Nanobody design against a DsrH/TusB family sulfur metabolism protein from unclassified Psychrosphaera

Target sequence: MTTTNSLHILFTSDQWNNVKQLLSSGDKVVFTQDAVYRLPTIKPIDNISFFARELDCSARHIRENEHFEMINDLQWVEFCESANNILSW

Starting nanobody (numbered sequentially along the chain): QVQLVESGGGLVQAGGSLRLSCGASGTFFRILIIGWYRQASGKQRELVASISDTGSTLYADSVKGRFTISRDNAKNTVYLQMNSLKPEDTAVYYCKALVTIGRSAQLYWGQGTQVTVSS

Predicted structure:
Amino acid sequence: MTTTNSLHILFTSDQWNNVKQLLSSGDKVVFTQDAVYRLPTIKPIDNISFFARELDCSARHIRENEHFEMINDLQWVEFCESANNILSW
Amino acid sequence: QVQLVESGGGLVQAGGSLRLSCGASGTFFRILIIGWYRQASGKQRELVASISDTGSTLYADSVKGRFTISRDNAKNTVYLQMNSLKPEDTAVYYCKALVTIGRSAQLYWGQGTQVTVSS
């Protein structure tokens, strides 16, 4: 994993348009809490990886689709511990 | 602003135990991940254990089965129970937290607490 890419953590659904404008190739976006409500309408962006916390999706009845990967709590911890540049929304 | 304060370090014989504590304080913050790193003299800082906001844990292979991380959300405190200590566990142990304040996610480090395991 390169240390030059940013991890963007979204907590609310209303910030996606702002985050979208700031993404660079190789960035990762993790949708958490109410932000997961954005996932049914999300469209792929080249060289950007989309993730969602499984627990938040389950609690809000958000189904998987091909545009993002659900991550469990262990993966969540690993994402946060390995990131050198983190932005929250 | 968030401040992390470690305690519980000291000198212990091999095979012994110590319990480290890390208290977090500040205004309007939420801890997403909190845990422990250690740095032996002349070496790079390494992850020891961390615990997420939902209670999931991650341990370094070298401490699995010997160390246990836990948290007390009411006190904003994380604990590291270190059993069956070995001389190679000697290090400064640092508390680290990923914390949100408003829209910012920031990493905070404590000042460190020395653990010395004599053979």
């Amino acid at each position: 994993m390169t240390t030059t890419n940013s991890l963007h953590i979204l907590f609310t659904s209303d910030q996606w348009n702002n985050v979208k404008q700031l993404l660079s190739s190789g960035d990762k976006v993790v949708f958490t809490q109410d932000a997961v409500y954005r996932l049914p309408t999300i469209k792929p962006i080249d060289n950007i990886s989309f993730f969602a916390r499984e627990l938040d999706c389950s609690a809000r009845h958000i189904r998987e689709n091909e545009h993002f990967e659900m991550i469990n709590d262990l993966q969540w911890v690993e994402f946060c511990e390995s990131a050198n540049n983190i932005l929250s929304w | 602003q968030v401040q992390l304060v470690e305690s519980g370090g000291g000198l212990v014989q091999a095979g012994g135990s110590l319990r480290l504590s890390c208290g977090a304080s500040g205004t309007f913050f939420r801890i997403l991940i909190i845990g422990w790193y250690r740095q032996a003299s002349g070496k790079q800082r390494e992850l020891v254990a961390s615990i997420s906001d939902t209670g999931s844990t991650l341990y370094a292979d070298s401490v699995k089965g010997r160390f246990t991380i836990s948290r007390d959300n009411a006190k904003n405190t994380v604990y590291l129970q270190m059993n069956s200590l070995k001389p190679e566990d000697t290090a400064v142990y640092y508390c680290k937290a990923l914390v949100t304040i408003g829209r910012s996610a920031q990493l905070y480090w404590g000042q460190g607490t020395q653990v010395t395991v004599s053979s």

All structures and binding changes here are computed, not measured, and reflect how a structure prediction model rates each variant's interface.

Mutant 1. The binder changes from I to Y at position 33 (CDR1), S to M at 56 (CDR2) and A to Y at 105 (CDR3). On the target, I33 rests against W76, V77 and C80, S56 meets D73, and the A105 backbone hydrogen-bonds to S88. This mutant is expected to be a weaker binder and is dropped. It has no reliable modelled pose. All three side chains grow, so crowding is plausible, but none can be singled out.

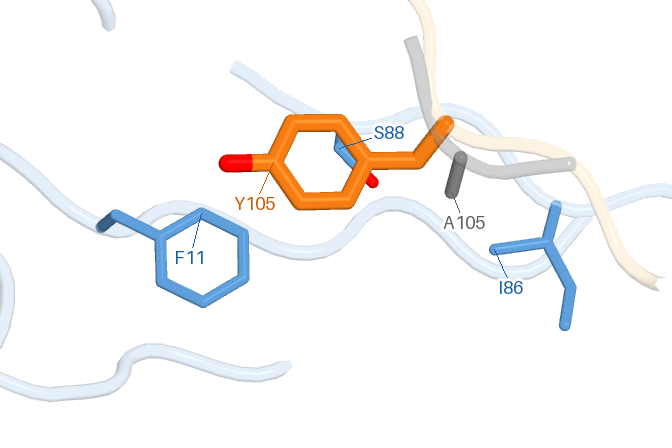
A to Y at binder position 105 near target F11, I86 and S88, with the old side chain gray, the new one orange and target residues blue. Throughout, dashed lines are the polar contacts of just the one model drawn; only those that persist from model to model count as bonds in the text.

Mutant 2. R becomes T at position 30 in CDR1, where the arginine only grazes target F11 and Q33. Predicted affinity is essentially unchanged, and the parent sequence stays. T30 has no consistent contact with the target, suggesting that this peripheral position contributes little.

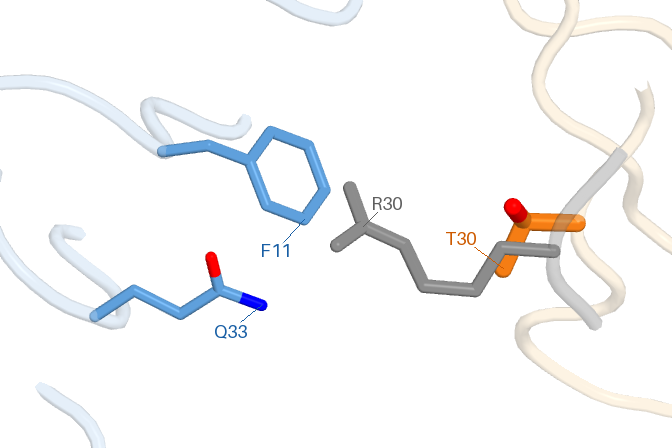
R to T at binder position 30, with target F11 and Q33.

Mutant 3. I to V at position 33 trims the side chain facing target W76, V77 and C80. The mutant is expected to bind about as well as the parent sequence and is not kept. Valine still reaches W76 and V77, though not C80, so a smaller hydrophobic group appears sufficient.

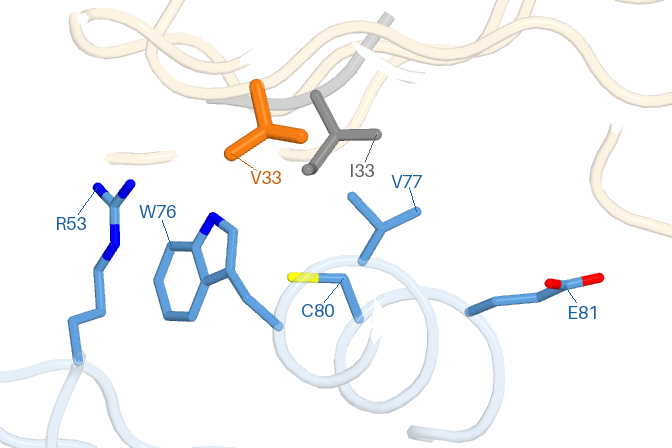
I to V at binder position 33, with target W76, V77, C80 and E81.

Mutant 4. The substitution is R to S at position 103 in CDR3, whose backbone hydrogen-bonds to target S88. Predicted affinity holds steady, so R103 remains. Serine only brushes target F11, S88 and W89, while binder framework residue L47 gains contact with target E81. The arginine's charge seems dispensable.

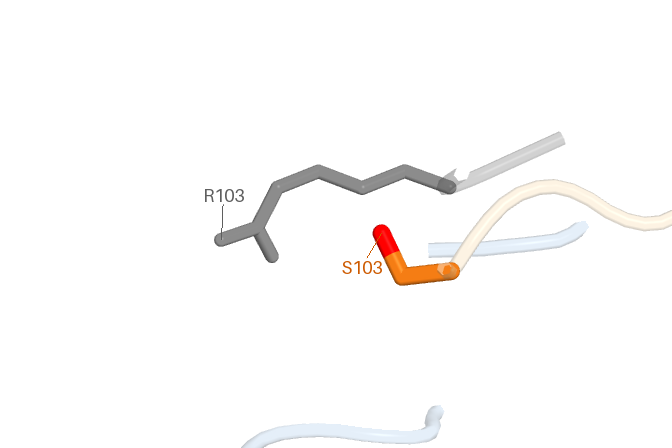
R to S at binder position 103, with the old binder superimposed on the new pose.

Mutant 5. CDR2 receives D to E at position 53, T to H at 54 and S to Y at 56. D53 forms a salt bridge with target R53, T54 touches target L55 and hydrogen-bonds to D73, and S56 also meets D73. Little changes in predicted affinity, and the parent sequence is retained. E53 preserves the salt bridge, Y56 lies against D73, and H54 makes only glancing contacts. Binder L47 again reaches target E81. The loop seems to accept this combination, although individual effects could cancel.

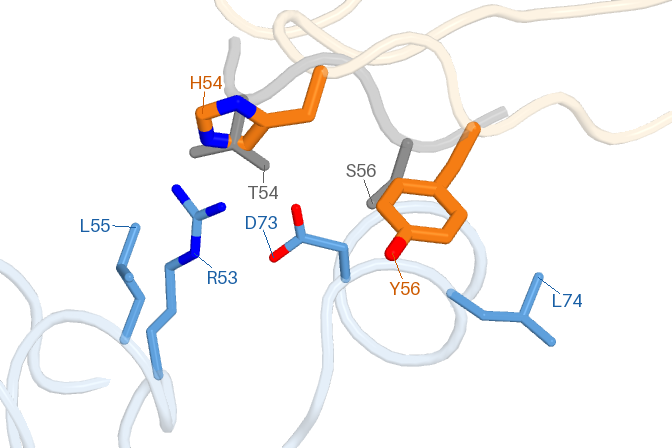
T to H at binder position 54 and S to Y at 56, with target R53, L55, D73 and L74.

Mutant 6. I to K at position 33 puts a charge where isoleucine meets target W76, V77 and C80. Predicted affinity decreases, and the substitution is discarded. The model cannot place this binder with confidence. Lysine probably pays a price for shedding water against such a nonpolar patch, despite the acidic residues nearby.

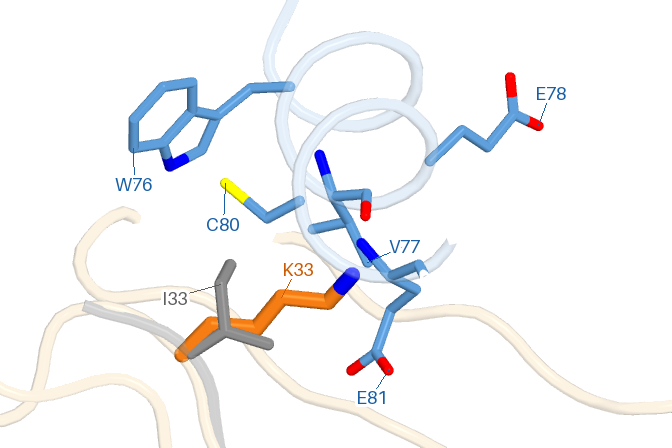
I to K at binder position 33, overlaid on the earlier pose, with target W76, V77, E78, C80 and E81.

Mutant 7. L to G at position 58 in CDR2 removes the side chain that covers target V77. The result is expected to be a weaker binder, so L58 stays. No dependable pose emerges. Losing the hydrophobic contact is a likely cause, and glycine may also loosen the binder's backbone.

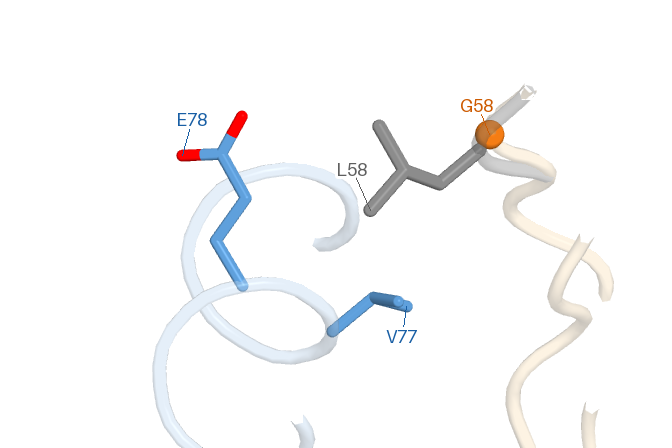
L to G at binder position 58, overlaid on the earlier pose, with target V77 and E78.

Mutant 8. T becomes N at position 54, where threonine touches target L55 and hydrogen-bonds to D73. Predicted affinity is about level with the parent sequence, which stands. N54 merely skims target R53 and L55. Elsewhere, binder I33 and L107 gain contacts with target D73 and E81 respectively, while binder Y37 loses its hydrogen bond to E81 and T100 leaves target F11. The threonine's hydrogen bond appears replaceable.

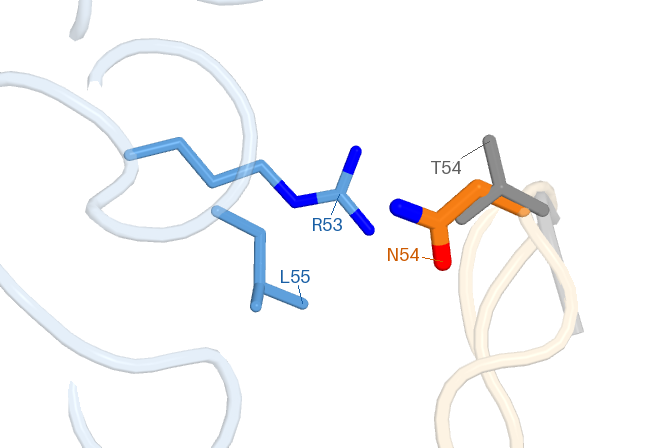
T to N at binder position 54, with the old binder superimposed on the new pose and target R53 and L55 shown.

Mutant 9. S to T at position 104 adds a methyl group to a CDR3 residue whose backbone hydrogen-bonds to target S88. No real shift in affinity is predicted, and S104 is kept. T104 touches S88 only lightly, which suggests that this particular bond is not critical.

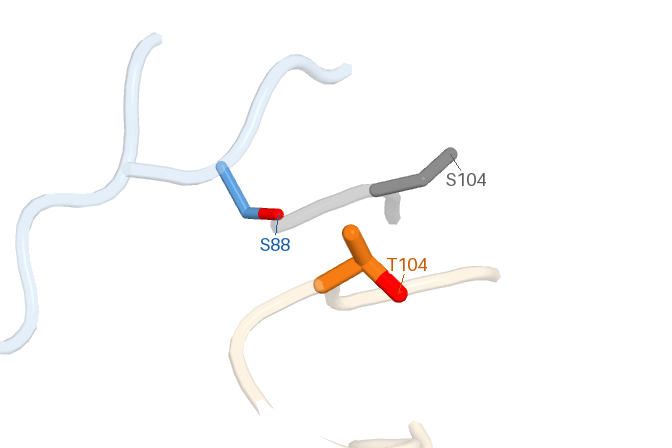
S to T at binder position 104, with target S88.

Mutant 10. The substitutions are T to A at position 54, S to A at 56 and R to W at 103. T54 contacts target L55 and D73, S56 meets D73, and the R103 backbone bonds to target S88. This mutant is expected to be a much stronger binder and becomes the parent sequence. Both alanines sit against D73. W103 keeps the backbone bond and adds contact with target T12, and binder L47 reaches target E81. Small side chains may let CDR2 settle closer while the broad indole ring covers more surface, but the credit cannot be divided among the three.

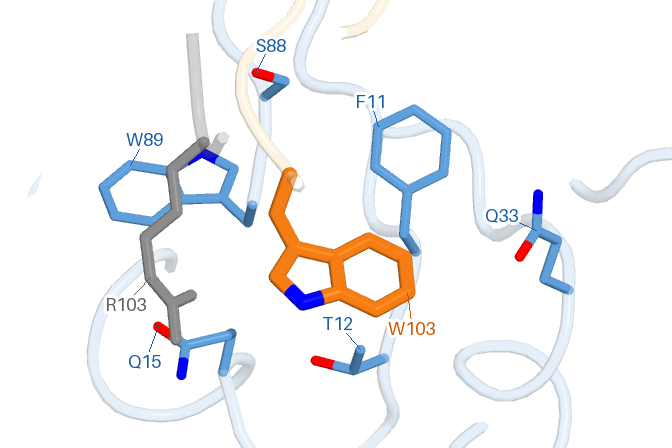
R to W at binder position 103, with target F11, T12, Q15, Q33, S88 and W89.

Mutant 11. The new parent sequence takes I to L at position 33, A to V at 54 and W to Y at 103. I33 now touches target V77, C80 and E81, A54 meets D73, and W103 contacts T12 and bonds to S88. Predicted affinity decreases, and all three are set aside. Each replacement retains those contacts, and Y103 also touches target F11, so the contacts do not explain the loss.

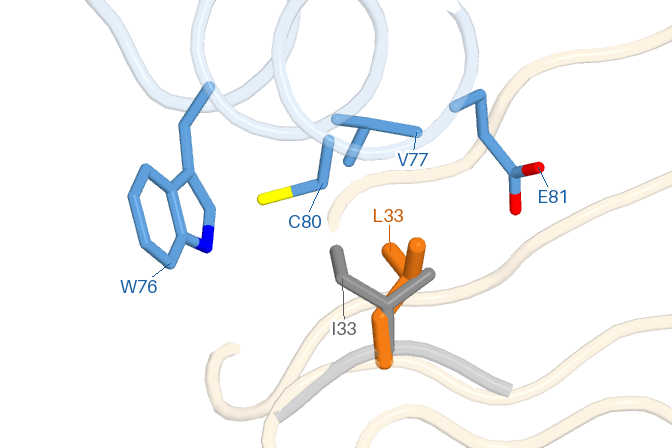
I to L at binder position 33, with target W76, V77, C80 and E81.

Mutant 12. S changes to I at position 50 in CDR2, where serine lies against target E81 and hydrogen-bonds to it. A weaker binder is expected, and S50 stays. I50 touches V77 and E81 but cannot donate that bond. Binder K96 loses its salt bridge to E81, I33 leaves E81, and L58 leaves target E78. Binder S52 and A56 gain hydrogen bonds to target D73, though binder D53 also approaches that like charge. Depriving E81 of polar partners probably outweighs the gains.

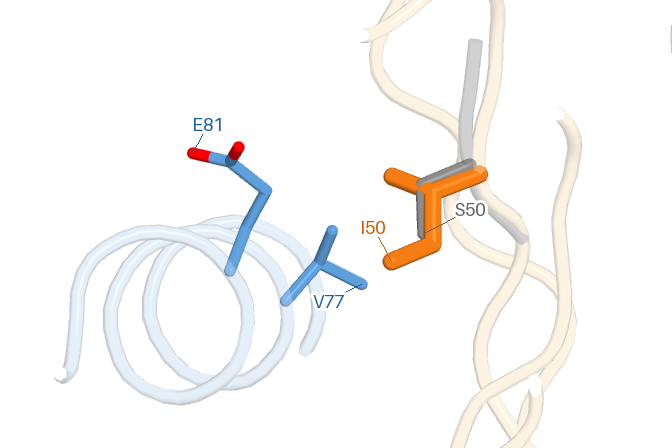
S to I at binder position 50, with target V77 and E81.

Mutant 13. L to R at position 58 replaces a leucine now nestled against target L74, V77 and E78. Predicted affinity decreases sharply, so the parent sequence is unchanged. The pose becomes uncertain. Although arginine could in principle pair with E78, this result and the glycine mutant both suggest that the site needs nonpolar bulk.

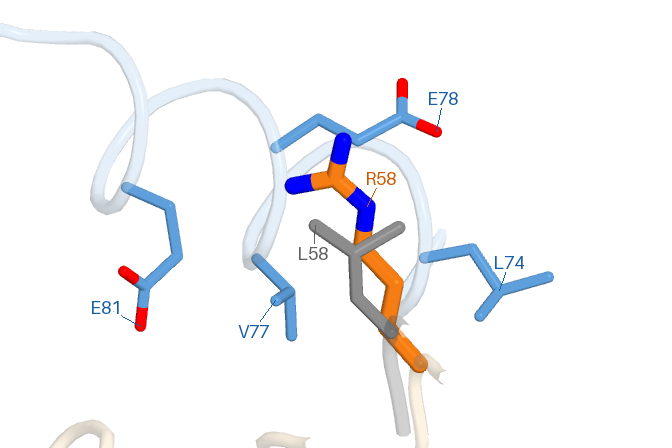
L to R at binder position 58, with target L74, V77, E78 and E81.

Mutant 14. This one combines S to F at position 52, A to H at 54 and L to I at 98 in CDR3. S52 lightly touches target D73, W76 and V77, A54 meets D73, and L98 rests on C80 and I86. It is expected to be a far weaker binder and is not carried forward. The model finds no convincing complex. Rings may crowd the space near D73, but H54 was tolerated in mutant 5, and no substitution is isolated here.

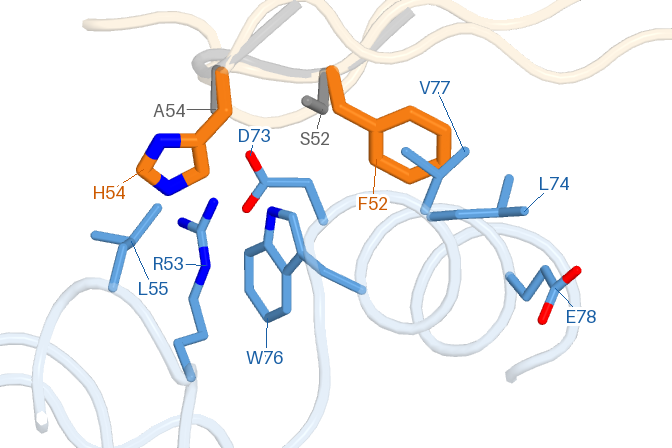
S to F at binder position 52 and A to H at 54, overlaid on the earlier pose, with target R53, D73, W76 and V77 among those drawn.

Mutant 15. I to V at position 33 is tested on the current parent sequence, where isoleucine touches target V77, C80 and E81. Predicted affinity increases, and V33 is adopted. Valine contacts W76, C80 and E81, exchanging V77 for the aromatic W76. The same substitution was neutral in mutant 3, so its benefit seems to depend on the changes from mutant 10, perhaps through a subtly different fit.

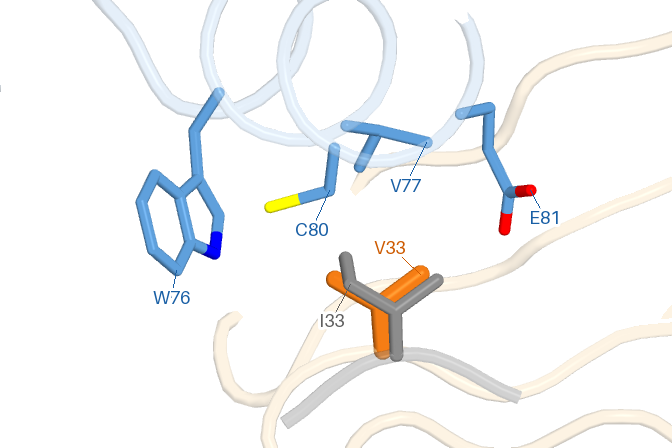
I to V at binder position 33, with target W76, V77, C80 and E81.

Mutant 16. S to V at position 50 removes the hydroxyl that hydrogen-bonds to target E81. A large decrease in affinity is predicted, and serine is retained. V50 touches only target V77, while binder V33, L58 and W103 lose contact with target E81, E78 and F11 respectively. As with isoleucine, a branched nonpolar group seems a poor substitute for a small hydrogen-bond donor.

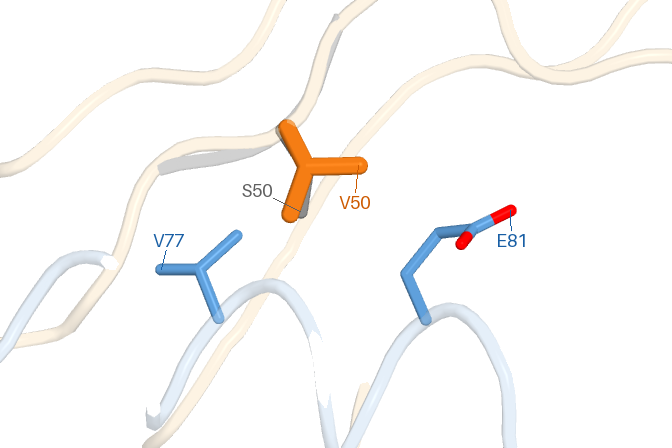
S to V at binder position 50, with target V77 and E81.

Mutant 17. A becomes T at position 105, where alanine now rests against target F11 and bonds to S88 through its backbone. The mutant is expected to be a weaker binder, leaving A105 in place. T105 keeps the backbone bond and adds a side-chain bond to S88, but loses F11, and binder V33 loses target W76. The added polar bond apparently does not repay the lost hydrophobic contacts.

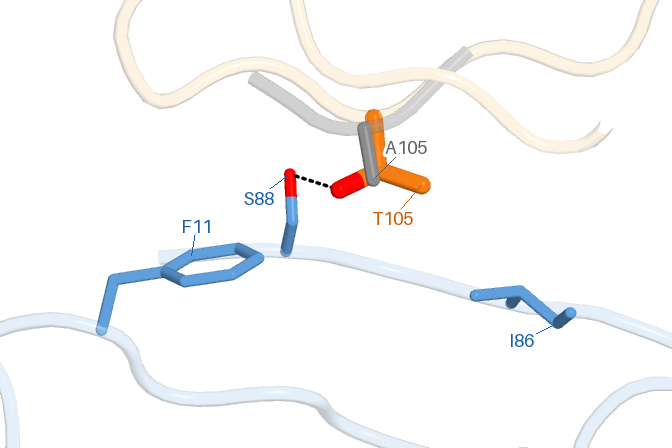
A to T at binder position 105, with target F11, I86 and S88.

Mutant 18. The substitution is A to D at position 54, which sits against target D73. Predicted affinity decreases steeply, and the mutant is dropped. No trustworthy pose is obtained. Repulsion between the aspartates is the likely reason, since the similarly sized but uncharged asparagine was tolerated in the starting sequence.

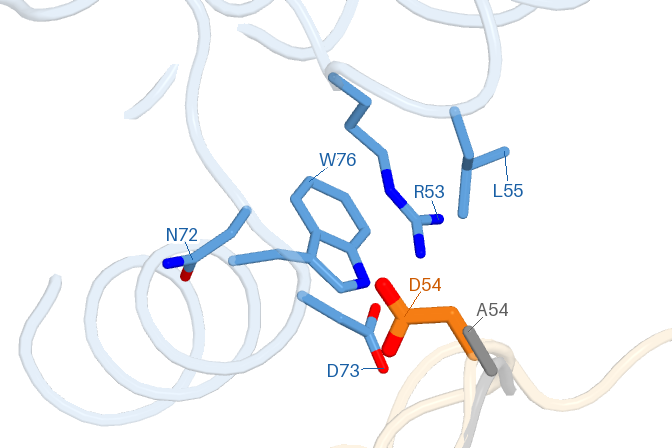
A to D at binder position 54, overlaid on the earlier pose, with target R53, L55, N72, D73 and W76.

Mutant 19. T changes to Q at position 100 in CDR3, where threonine contacts target F11. This mutant is expected to be a stronger binder and is kept. Q100 stays against F11 and adds a hydrogen bond to target Q33, while the binder's W103 backbone gains one to target Q15. Glutamine's longer side chain probably lets its amide reach a polar partner without giving up the aromatic contact.

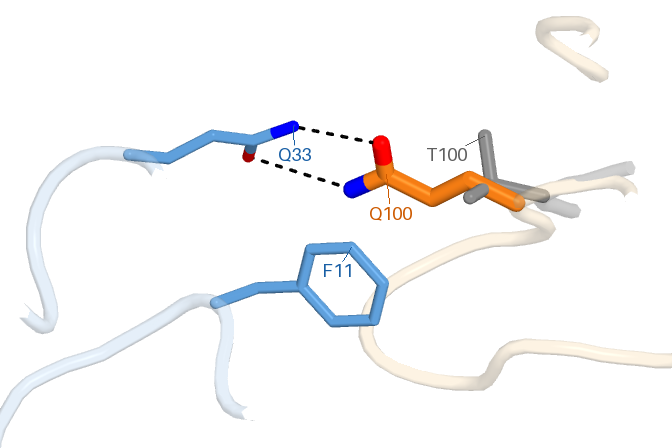
T to Q at binder position 100, with target F11 and Q33.

Mutant 19 is the best design overall, with a confidently modelled interface and a predicted affinity far above the start. It carries I to V at position 33, T to A at 54, S to A at 56, T to Q at 100 and R to W at 103.

Final sequence: QVQLVESGGGLVQAGGSLRLSCGASGTFFRILVIGWYRQASGKQRELVASISDAGATLYADSVKGRFTISRDNAKNTVYLQMNSLKPEDTAVYYCKALVQIGWSAQLYWGQGTQVTVSS

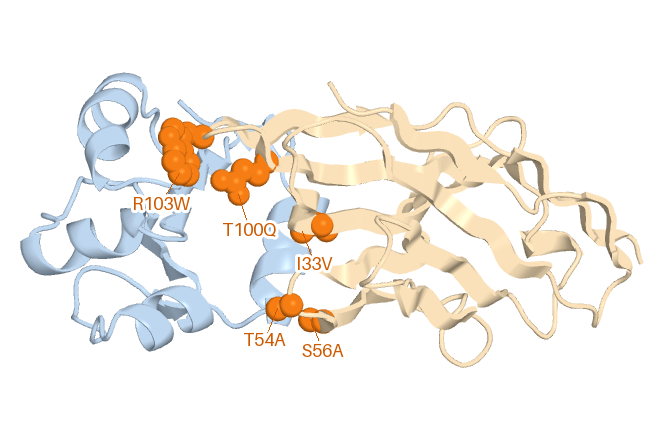
The whole final complex, with the target pale blue, the binder pale orange and side chains that differ from the start as orange spheres.

The predictions favor hydrophobic cover for the target's helical surface at L74, W76, V77 and C80, supplied by a compact valine at binder position 33 and leucines at 58 and 98. Positive charge at 33 or 58 is disfavored, as is glycine at 58. Target E81 calls for polar partners, here binder Y37, S50 and K96, and branched hydrophobic residues at 50 are best avoided.

Near target D73, the favored design has small, uncharged residues at binder positions 52, 54 and 56, while an acid at 53 pairs with target R53. Larger neutral residues are sometimes tolerated at 54 and 56, but aspartate at 54 is strongly disfavored.

Around target F11, the predictions favor contact from binder L32, Q100, W103 and a small A105, supported by hydrogen bonds to target Q15, Q33 and S88. A new hydrogen bond appears most useful when it leaves the existing hydrophobic contacts intact.